# Changing a nanobody against a TtsA-like glycoside hydrolase

The starting design is a 113-residue nanobody that sits against helices and loops of its target, a TtsA-like protein containing a glycoside hydrolase family 108 domain. All structures and binding effects described here are computed, not measured.

Target sequence: MAYFGDAFKKLSIKEGGYVNDKDDAGGETYRGISRKYNPTWQGWTMIDSYKKHYIVGSKEFKSKLDNDVQLQKLVWEKYKIDYWDVFELDDFNSQRVAEQLFDTNVNCGQVAAIKMAQRVLGLKETGRWNLDLLNKLIEIKD

Starting nanobody: DVQLQASGGGSVQAGGSLRLSCVASQNTSSFRSLGWYRQVPGSQRERVALIVKDRKAIAGSVEGRFTISRDNAKNSIYLQMNNLKPEDSAVYYCRAKGYGSYWGQGTQVTVSS

Modelled complex:
Amino acid sequence: MAYFGDAFKKLSIKEGGYVNDKDDAGGETYRGISRKYNPTWQGWTMIDSYKKHYIVGSKEFKSKLDNDVQLQKLVWEKYKIDYWDVFELDDFNSQRVAEQLFDTNVNCGQVAAIKMAQRVLGLKETGRWNLDLLNKLIEIKD
Amino acid sequence: DVQLQASGGGSVQAGGSLRLSCVASQNTSSFRSLGWYRQVPGSQRERVALIVKDRKAIAGSVEGRFTISRDNAKNSIYLQMNNLKPEDSAVYYCRAKGYGSYWGQGTQVTVSS
């Protein structure tokens, strides 16, 4: 069984906090979660609430967000849903393989992660997820 | 605390169809993963069909014959099984996964030649 908490802890060290660079294609983001691509994420409701009481982008604003336990829980859940659960990584026998798929999914996208997995298994790199691929990946041992 | 009730199994001739149902005690939109698995005695439980978020995945052995769907208004997921073969005979289990992983009690499917 693979553990999301361990993988997320390693990833969270690398991700920044609140960013809103109008010249960046990603726009407003919190810990890598973009409002543009995730407009209904509940974390944005909480962040918008903080905007009523703090100067957006200030050190205090960023500190309040980073120290909000419920906001961190919403970040944790978002990453698990979008990047871990889509591959059923909890069911993997290898923590290392699960973490590699998770990390590649976060940093390079889902199709890139699927193609990497297919390449490692000597399969055609279709970029298409299916249960036959999942079953082969789950059986890999450390 | 989550209950899953599987139904719709039975006996059918080869080439026939069945529709399996699984009713959850809470809204199925709250789960990250929903699916159907099957098990033949003496074998490991096999993934047949999944819905993860809104993406469906089907096992190669049943592709083109089985379809997974859900109806959140009825808290239900379904497995439509067409062109059934004797090798599809198994106990079919539904699974719902969120913070925890929950299994239905299973429903027997028997396909005679």

Numbering runs sequentially along each chain, with no antibody scheme, and every change is in the nanobody.

Much of the site is acidic. The nanobody's Arg47, Arg95 and Lys97 form salt bridges with target Asp91, and Lys97 also reaches target Glu88 and Asp90. Nanobody Lys53 pairs with target Asp82, although it lies near the like charge of target Lys78. In CDR1, Arg32 rests against target Ile81 and Asp85, and Ser33 hydrogen-bonds to target Glu88.

CDR2 supplies much of the nonpolar contact: Leu50, Ala57 and Ala59 gather around target Leu131, and Val52 meets target Asp85 and Val86. Nanobody Arg55 and Tyr99 hydrogen-bond to target Gln110 and Glu77, respectively. This design is the first lead, and each variant is built on and compared with the current lead.

## Val52→Trp

Val52→Trp appears detrimental to predicted binding. Valine lies against the target loop at Asp85 and Val86, whereas the tryptophan variant cannot be placed reliably on the target. The indole may be too bulky for this spot. The starting design remains the lead.

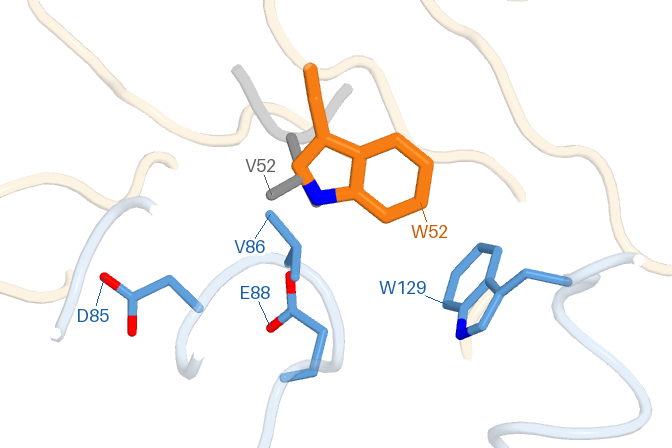
Val52→Trp near target Asp85, Val86, Glu88 and Trp129, with the old side chain gray, the new one orange and target residues blue. Only one of the repeated predictions is pictured each time, with dashes for its possible hydrogen bonds; some don't hold up in repeat predictions, and the text doesn't count them.

## Arg32→Asp, Ser33→Asn, Leu50→Ile and Val52→Leu

Predicted affinity after Arg32→Asp, Ser33→Asn, Leu50→Ile and Val52→Leu stands about level with that of the current lead. The original residues all touch the target, between them covering Ile81, Asp85, Val86, Glu88 and Leu131. The variant's placement is uncertain, so the contacts cannot explain the tie, which is weak evidence that these changes are harmless. None is kept.

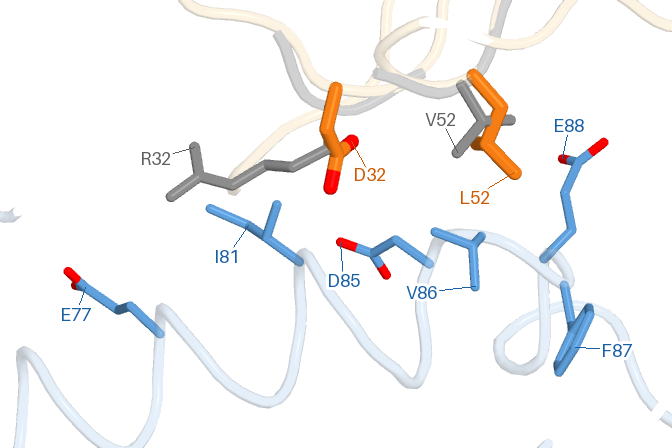
Val52→Leu and Arg32→Asp near target Ile81, Asp85, Val86 and Glu88.

## Arg32→Lys and Ala57→His

The modelled affinity of the Arg32→Lys and Ala57→His variant, set against the current lead, comes out behind. Arg32 had rested on target Ile81 and Asp85, and Ala57 on target Leu131. With no dependable model of the new complex, the loss cannot be traced to either change, and both are dropped.

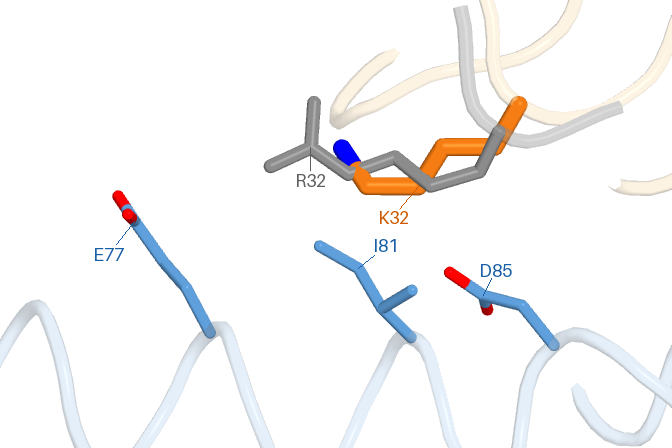
Arg32→Lys near target Glu77, Ile81 and Asp85.

## Phe31→Met, Ala57→Met, Ile58→Val and Lys97→Arg

With Phe31→Met, Ala57→Met, Ile58→Val and Lys97→Arg, predicted binding goes up sharply. Position 31 has no consistent target contact before or after, and position 58 only grazes target Leu131 in both forms.

The other changes are more suggestive. Where Ala57 touched target Leu131, the longer Met57 lies against target Trp129 and Asn130, and a flexible thioether is a good partner for an aromatic ring. Arg97 keeps the salt bridges to target Glu88, Asp90 and Asp91, now through a broad guanidinium group suited to clustered carboxylates. The gain comes even though nanobody Ala59 loses its packing with target Leu131 and Tyr99 its hydrogen bond to target Glu77. No single change can take the credit, and all four pass into the new lead.

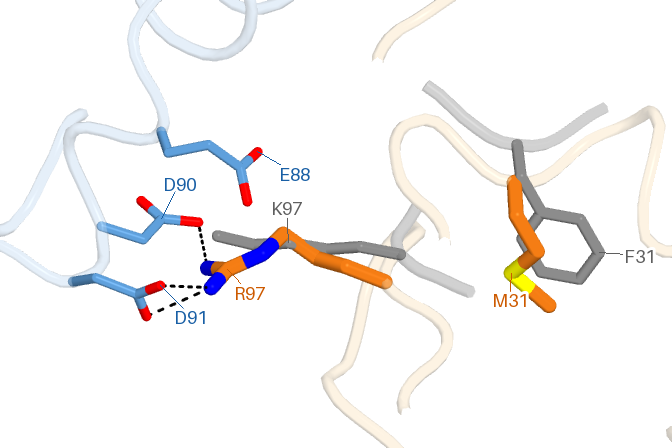
Lys97→Arg and Phe31→Met, shown with target Glu88, Asp90 and Asp91.

## Lys56→Phe

On this prediction, Lys56→Phe would make binding stronger. Neither residue holds a lasting contact with the target. However, neighbouring Arg55 now lies against target Trp129, and Tyr99 regains its hydrogen bond to target Glu77. The effect may be indirect, perhaps through the way CDR2 settles. Phe56 joins the lead.

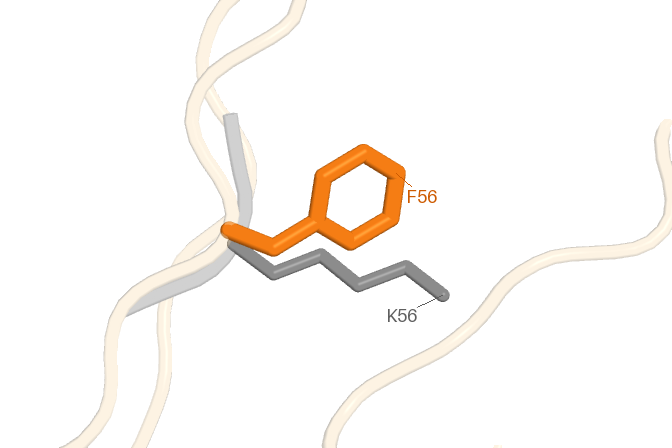
Lys56→Phe, with no target residue near enough to draw.

## Met57→Ala and Arg97→Lys

The predicted affinity conferred by Met57→Ala and Arg97→Lys trails that of the current lead by a wide margin. Both restore starting residues. Alanine gives up target Trp129 and Asn130 and returns to Leu131. In the current lead, Arg97 bridges target Asp85, Glu88 and Asp90 while lying close to the positive Lys80; lysine goes back to Glu88, Asp90 and Asp91.

Since lysine still forms salt bridges, charge alone does not describe what these positions offer. Met57 and Arg97 evidently matter as a pair, though their shares cannot be separated here. Both stay.

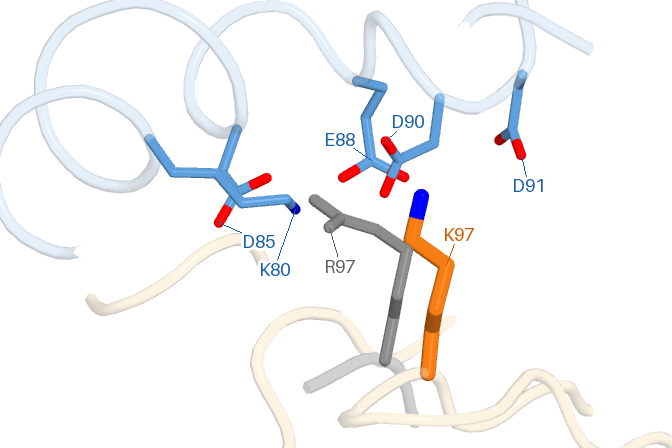
Arg97→Lys among target Lys80, Asp85, Glu88, Asp90 and Asp91.

## Leu50→Pro, Arg55→Asn, Arg95→Lys and Arg97→Tyr

Together, Leu50→Pro, Arg55→Asn, Arg95→Lys and Arg97→Tyr appear highly detrimental to predicted binding. No trustworthy placement emerges, but much is at stake: Leu50 against target Glu88 and Leu131, Arg55 at target Gln110 and Trp129, and the salt bridges of Arg95 and Arg97. Tyrosine cannot replace a positive charge, and proline may distort the strand. The set is discarded.

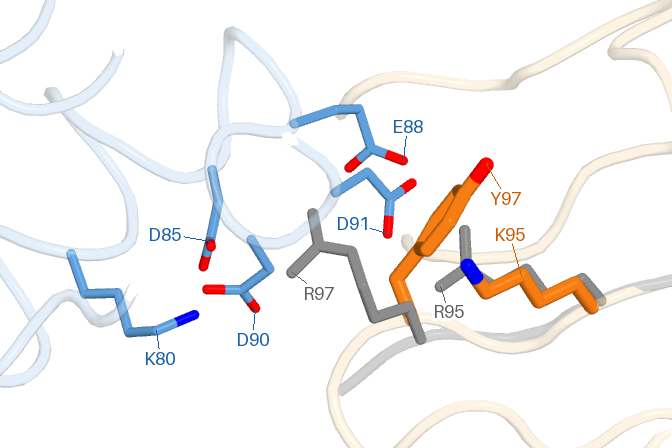
Arg97→Tyr and Arg95→Lys, overlaid on the earlier design's pose, with target Asp85, Glu88, Asp90 and Asp91.

## Val58→Gln and Arg97→Phe

Predicted affinity after Val58→Gln and Arg97→Phe stands far below that of the current lead, and the variant's position on the target is unclear. Val58 only skims target Leu131, whereas Arg97 engages target Asp85, Glu88 and Asp90. Putting an uncharged ring among those acids is the likelier cause, although the change is not tested alone. Neither is kept.

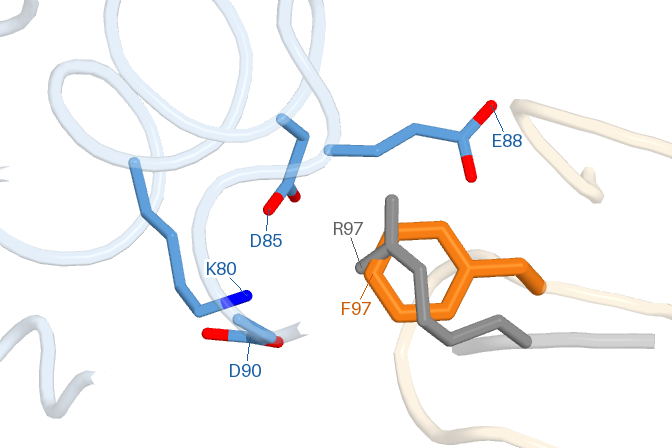
Arg97→Phe beside target Lys80, Asp85, Glu88 and Asp90.

## Asp54→Glu and Gly98→Leu

Set against the current lead, the Asp54→Glu and Gly98→Leu variant comes out ahead in predicted affinity. Position 54 stays acidic and without a regular target partner. Leu98 brushes target Lys80, where glycine made no consistent contact. A side chain here could also restrict the flexibility of CDR3, but the contacts do little to explain the gain. Both changes enter the lead.

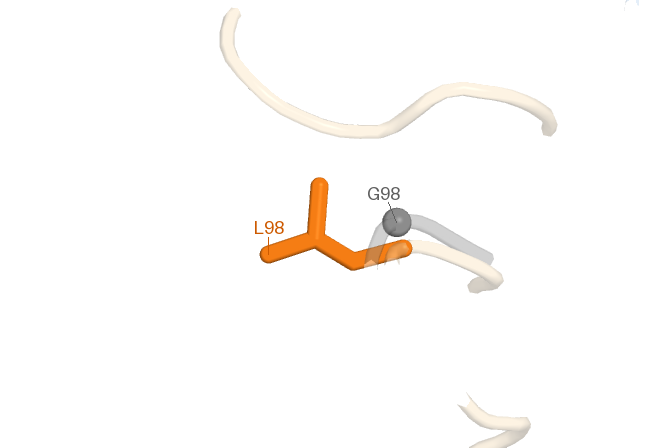
Gly98→Leu, with no target residue within drawing range.

## Thr28→Val, Glu54→Asp, Arg55→Ile and Met57→Leu

With Thr28→Val, Glu54→Asp, Arg55→Ile and Met57→Leu, modelled binding goes down. Positions 28 and 54 lack stable target contacts either way. Arg55 had hydrogen-bonded to target Gln110 and the backbone of Val86 while lying against Trp129; isoleucine, shorter and unable to donate side-chain hydrogen bonds, keeps none of this. Leu57 retains target Asn130 but loses Trp129. Withdrawal from that tryptophan and the lost hydrogen bonds plausibly explain the decline. The lead is unchanged.

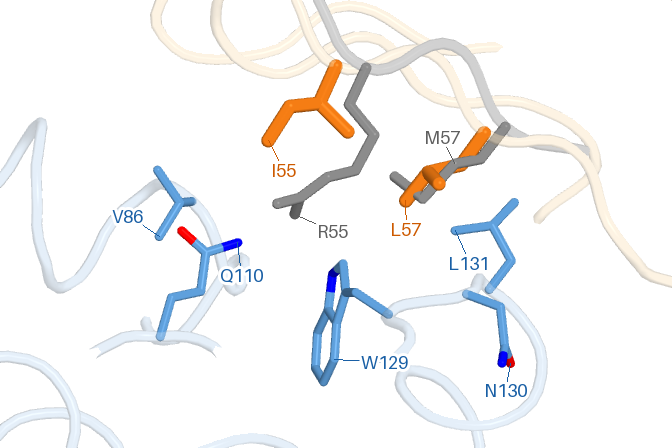
Met57→Leu and Arg55→Ile near target Val86, Gln110, Trp129 and Asn130.

## Leu50→His and Arg95→Lys

On this prediction, Leu50→His and Arg95→Lys would make binding much weaker. Histidine brings a polar ring to where leucine met target Glu88 and Leu131. Lysine keeps the charge that paired with target Asp91, but has less reach. Either could be costly, and the complex is too uncertain to tell which. Both are left behind.

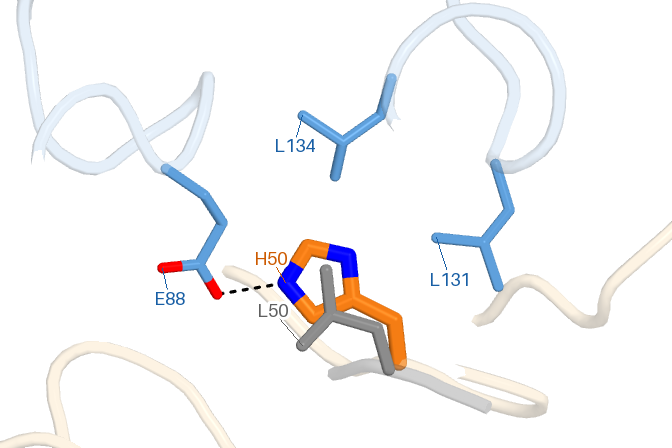
Leu50→His near target Glu88, Leu131 and Leu134.

## Arg32→Ile, Val52→His, Arg55→Glu and Ala59→Val

The computed affinity conferred by Arg32→Ile, Val52→His, Arg55→Glu and Ala59→Val falls far short of the current lead's. In the lead, Arg32 now forms a salt bridge with target Asp85, Val52 sits against target Val86 and Glu88, and Ala59 lightly touches target Leu131 and Asp132. The variant settles into no clear binding position. Removing one positive charge and reversing another probably suits this acidic site poorly, and the added bulk may contribute. Nothing carries forward.

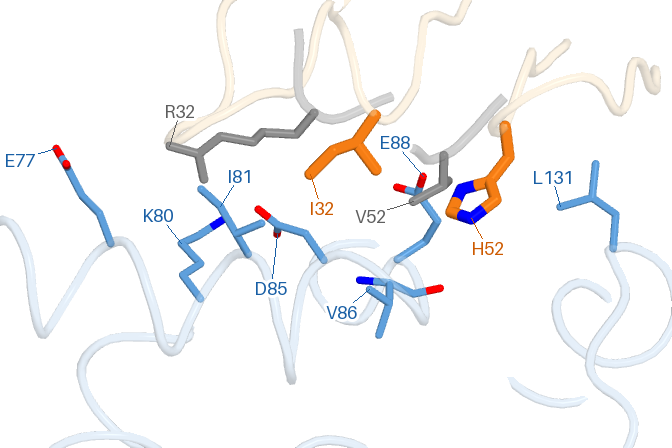
Val52→His and Arg32→Ile near target Ile81, Asp85, Val86 and Glu88.

## Tyr99→Gln

Tyr99→Gln appears inconsequential for predicted binding. In the current lead, the tyrosine makes only glancing contact with target Trp76 and Glu77, and glutamine has no persistent partner. There seems to be little to lose at this edge of the interface. With no gain, Tyr99 stays.

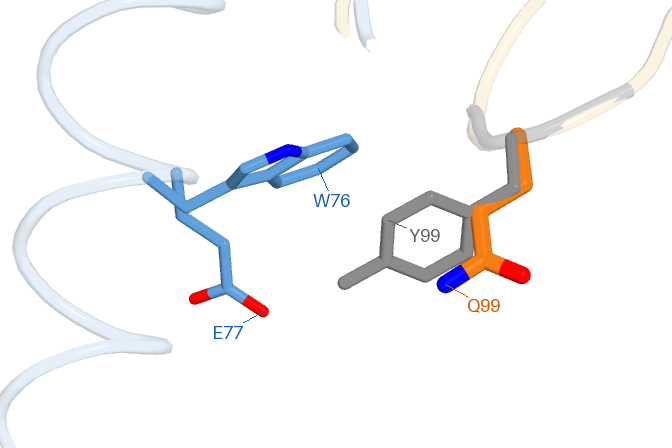
Tyr99→Gln beside target Trp76 and Glu77.

## Arg32→Lys

Predicted affinity after Arg32→Lys alone stands below that of the current lead. Arginine lies along target Ile81 and forms a salt bridge with Asp85, while lysine just grazes both. The charge is the same, so in this lead the advantage probably comes from arginine's reach and flat guanidinium group. Arg32 is retained.

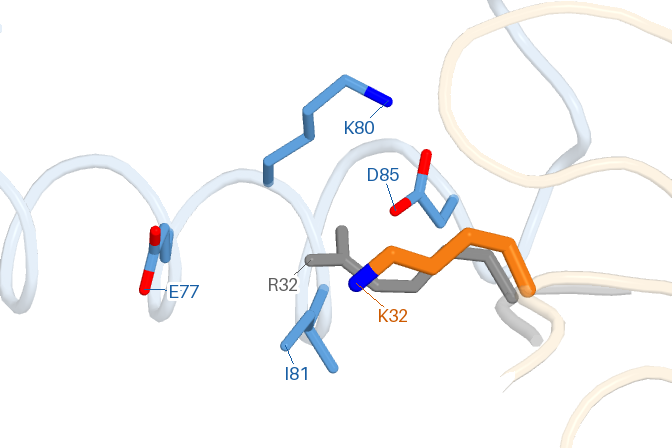
Arg32→Lys with target Glu77, Lys80, Ile81 and Asp85.

## Arg95→Ala and Tyr99→Lys

The Arg95→Ala and Tyr99→Lys variant comes out behind the current lead in modelled affinity. Alanine gives up the salt bridge to target Asp91, and Lys99 finds no regular partner. Nanobody Arg97 picks up Asp91 but leaves target Asp85 and Lys80, and Arg55 loses its hydrogen bond to target Gln110. Because position 99 tolerated glutamine, losing Arg95 is the more likely cause, with Arg97 perhaps compensating in part. Neither change is adopted.

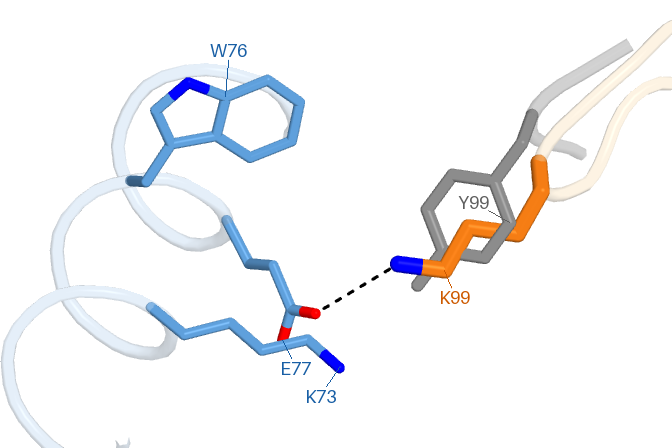
Tyr99→Lys near target Lys73, Trp76 and Glu77.

## Met57→Thr

With Met57→Thr, predicted binding goes down. The short, branched threonine leaves target Trp129 and Asn130 and only skims Leu131. Nanobody Arg55 also loses its hydrogen bond to target Gln110, while Arg47 gains contact with target Leu134. This single change supports the inference drawn from alanine and leucine: position 57 benefits from a side chain that reaches the tryptophan. Met57 stays.

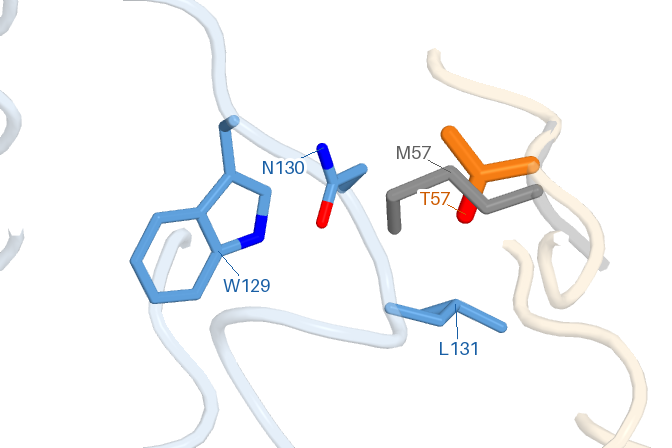
Met57→Thr near target Trp129, Asn130 and Leu131.

## Arg55→Tyr, Val58→His, Arg95→Asp and Tyr99→Asn

On this prediction, Arg55→Tyr, Val58→His, Arg95→Asp and Tyr99→Asn would make binding far weaker. Tyr55 preserves much of arginine's role, lying against target Val86, Gln110 and Trp129 and hydrogen-bonding to Gln110, though not to the Val86 backbone. His58 still grazes target Leu131, and Asn99 makes no lasting contact. Asp95 loses the salt bridge to target Asp91 and brings a negative charge toward an acidic patch, making it a leading suspect.

The wider interface shifts too. Hydrogen bonds from nanobody Ser33 to target Glu88 and from Arg47 to target Asn135 disappear, and Arg32 leaves target Ile81. New contacts, including Arg32 with target Asp90 and Glu54 with target Gln110, evidently do not compensate. The lead holds.

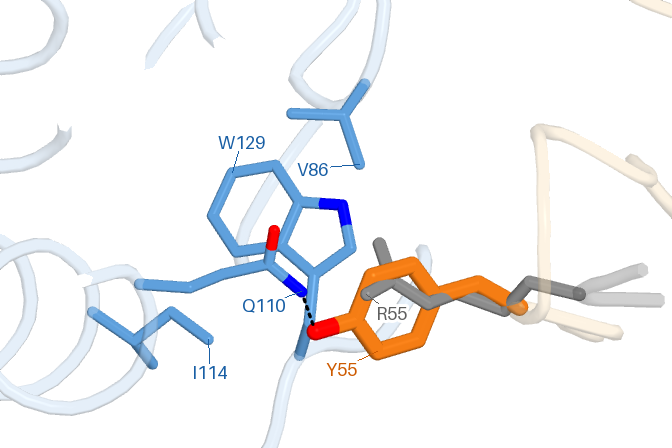
Arg55→Tyr among target Val86, Gln110, Ile114 and Trp129.

## Arg32→Lys and Arg55→Glu

The predicted affinity conferred by Arg32→Lys and Arg55→Glu trails the current lead's by a large margin. Lys32 touches target Ile81 but lacks the salt bridge to Asp85. Glu55 cannot donate the hydrogen bonds that arginine gave to target Val86 and Gln110, and it only brushes Trp129. Arg32→Lys alone caused a smaller loss on the same lead, so the charge reversal at 55 appears to add its own cost. Both changes are dropped.

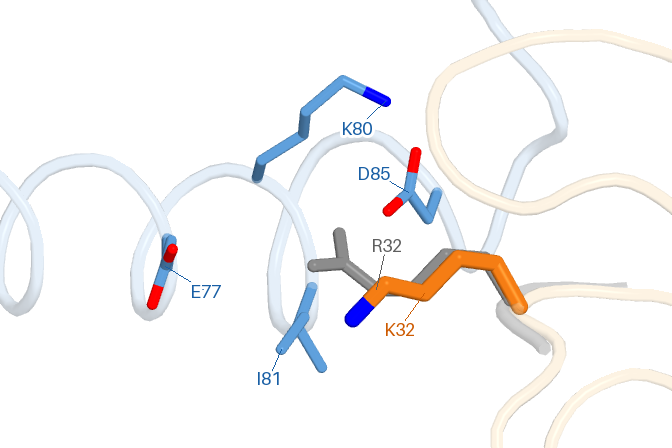
Arg32→Lys near target Glu77, Lys80, Ile81 and Asp85.

## The final design

The best design overall is the lead produced by Asp54→Glu and Gly98→Leu, which also carries Phe31→Met, Lys56→Phe, Ala57→Met, Ile58→Val and Lys97→Arg. It is predicted to bind far better than the starting design, with a confidently modelled interface.

Final nanobody: DVQLQASGGGSVQAGGSLRLSCVASQNTSSMRSLGWYRQVPGSQRERVALIVKERFMVAGSVEGRFTISRDNAKNSIYLQMNNLKPEDSAVYYCRARLYGSYWGQGTQVTVSS

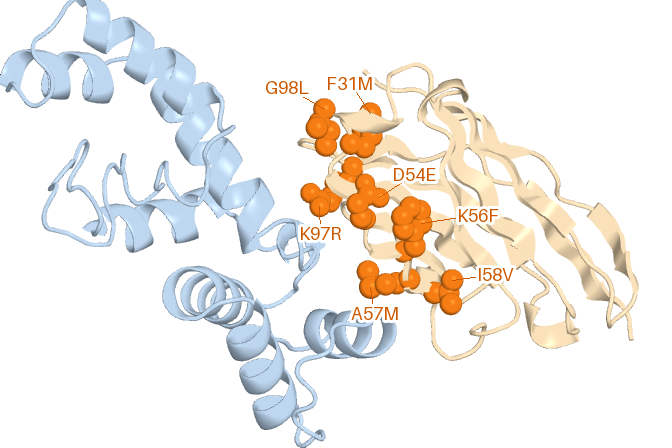
The whole final complex, with the target pale blue, the nanobody pale orange and side chains that differ from the start as orange spheres.

## What this target wants from a binder

The predictions favor positive side chains, especially arginine, facing the target's acidic stretch. Nanobody Arg97 serves target Asp85, Glu88 and Asp90, Arg95 serves Asp91, and Arg32 serves Asp85 and Ile81. Arginine's advantage over lysine is isolated only at 32; at 95 and 97 the evidence comes from combined changes. Nanobody Arg47, Lys53 and Ser33 complete this polar network, though the first two were never varied.

Around target Trp129, the predictions favor reach: a long, flexible, nonpolar methionine at 57, and at 55 an arginine that lies against the ring while donating hydrogen bonds to target Val86 and Gln110. Modest aliphatic side chains suit nanobody positions 50 and 52. Phe56 and the Glu54 and Leu98 pair help for less obvious reasons, while position 99 tolerates glutamine.

The predictions argue against acids at 55 or 95, uncharged rings at 97, bulky rings at 52, proline or histidine at 50, and short side chains at 57. Of these warnings, only tryptophan at 52 and threonine at 57 rest on single changes.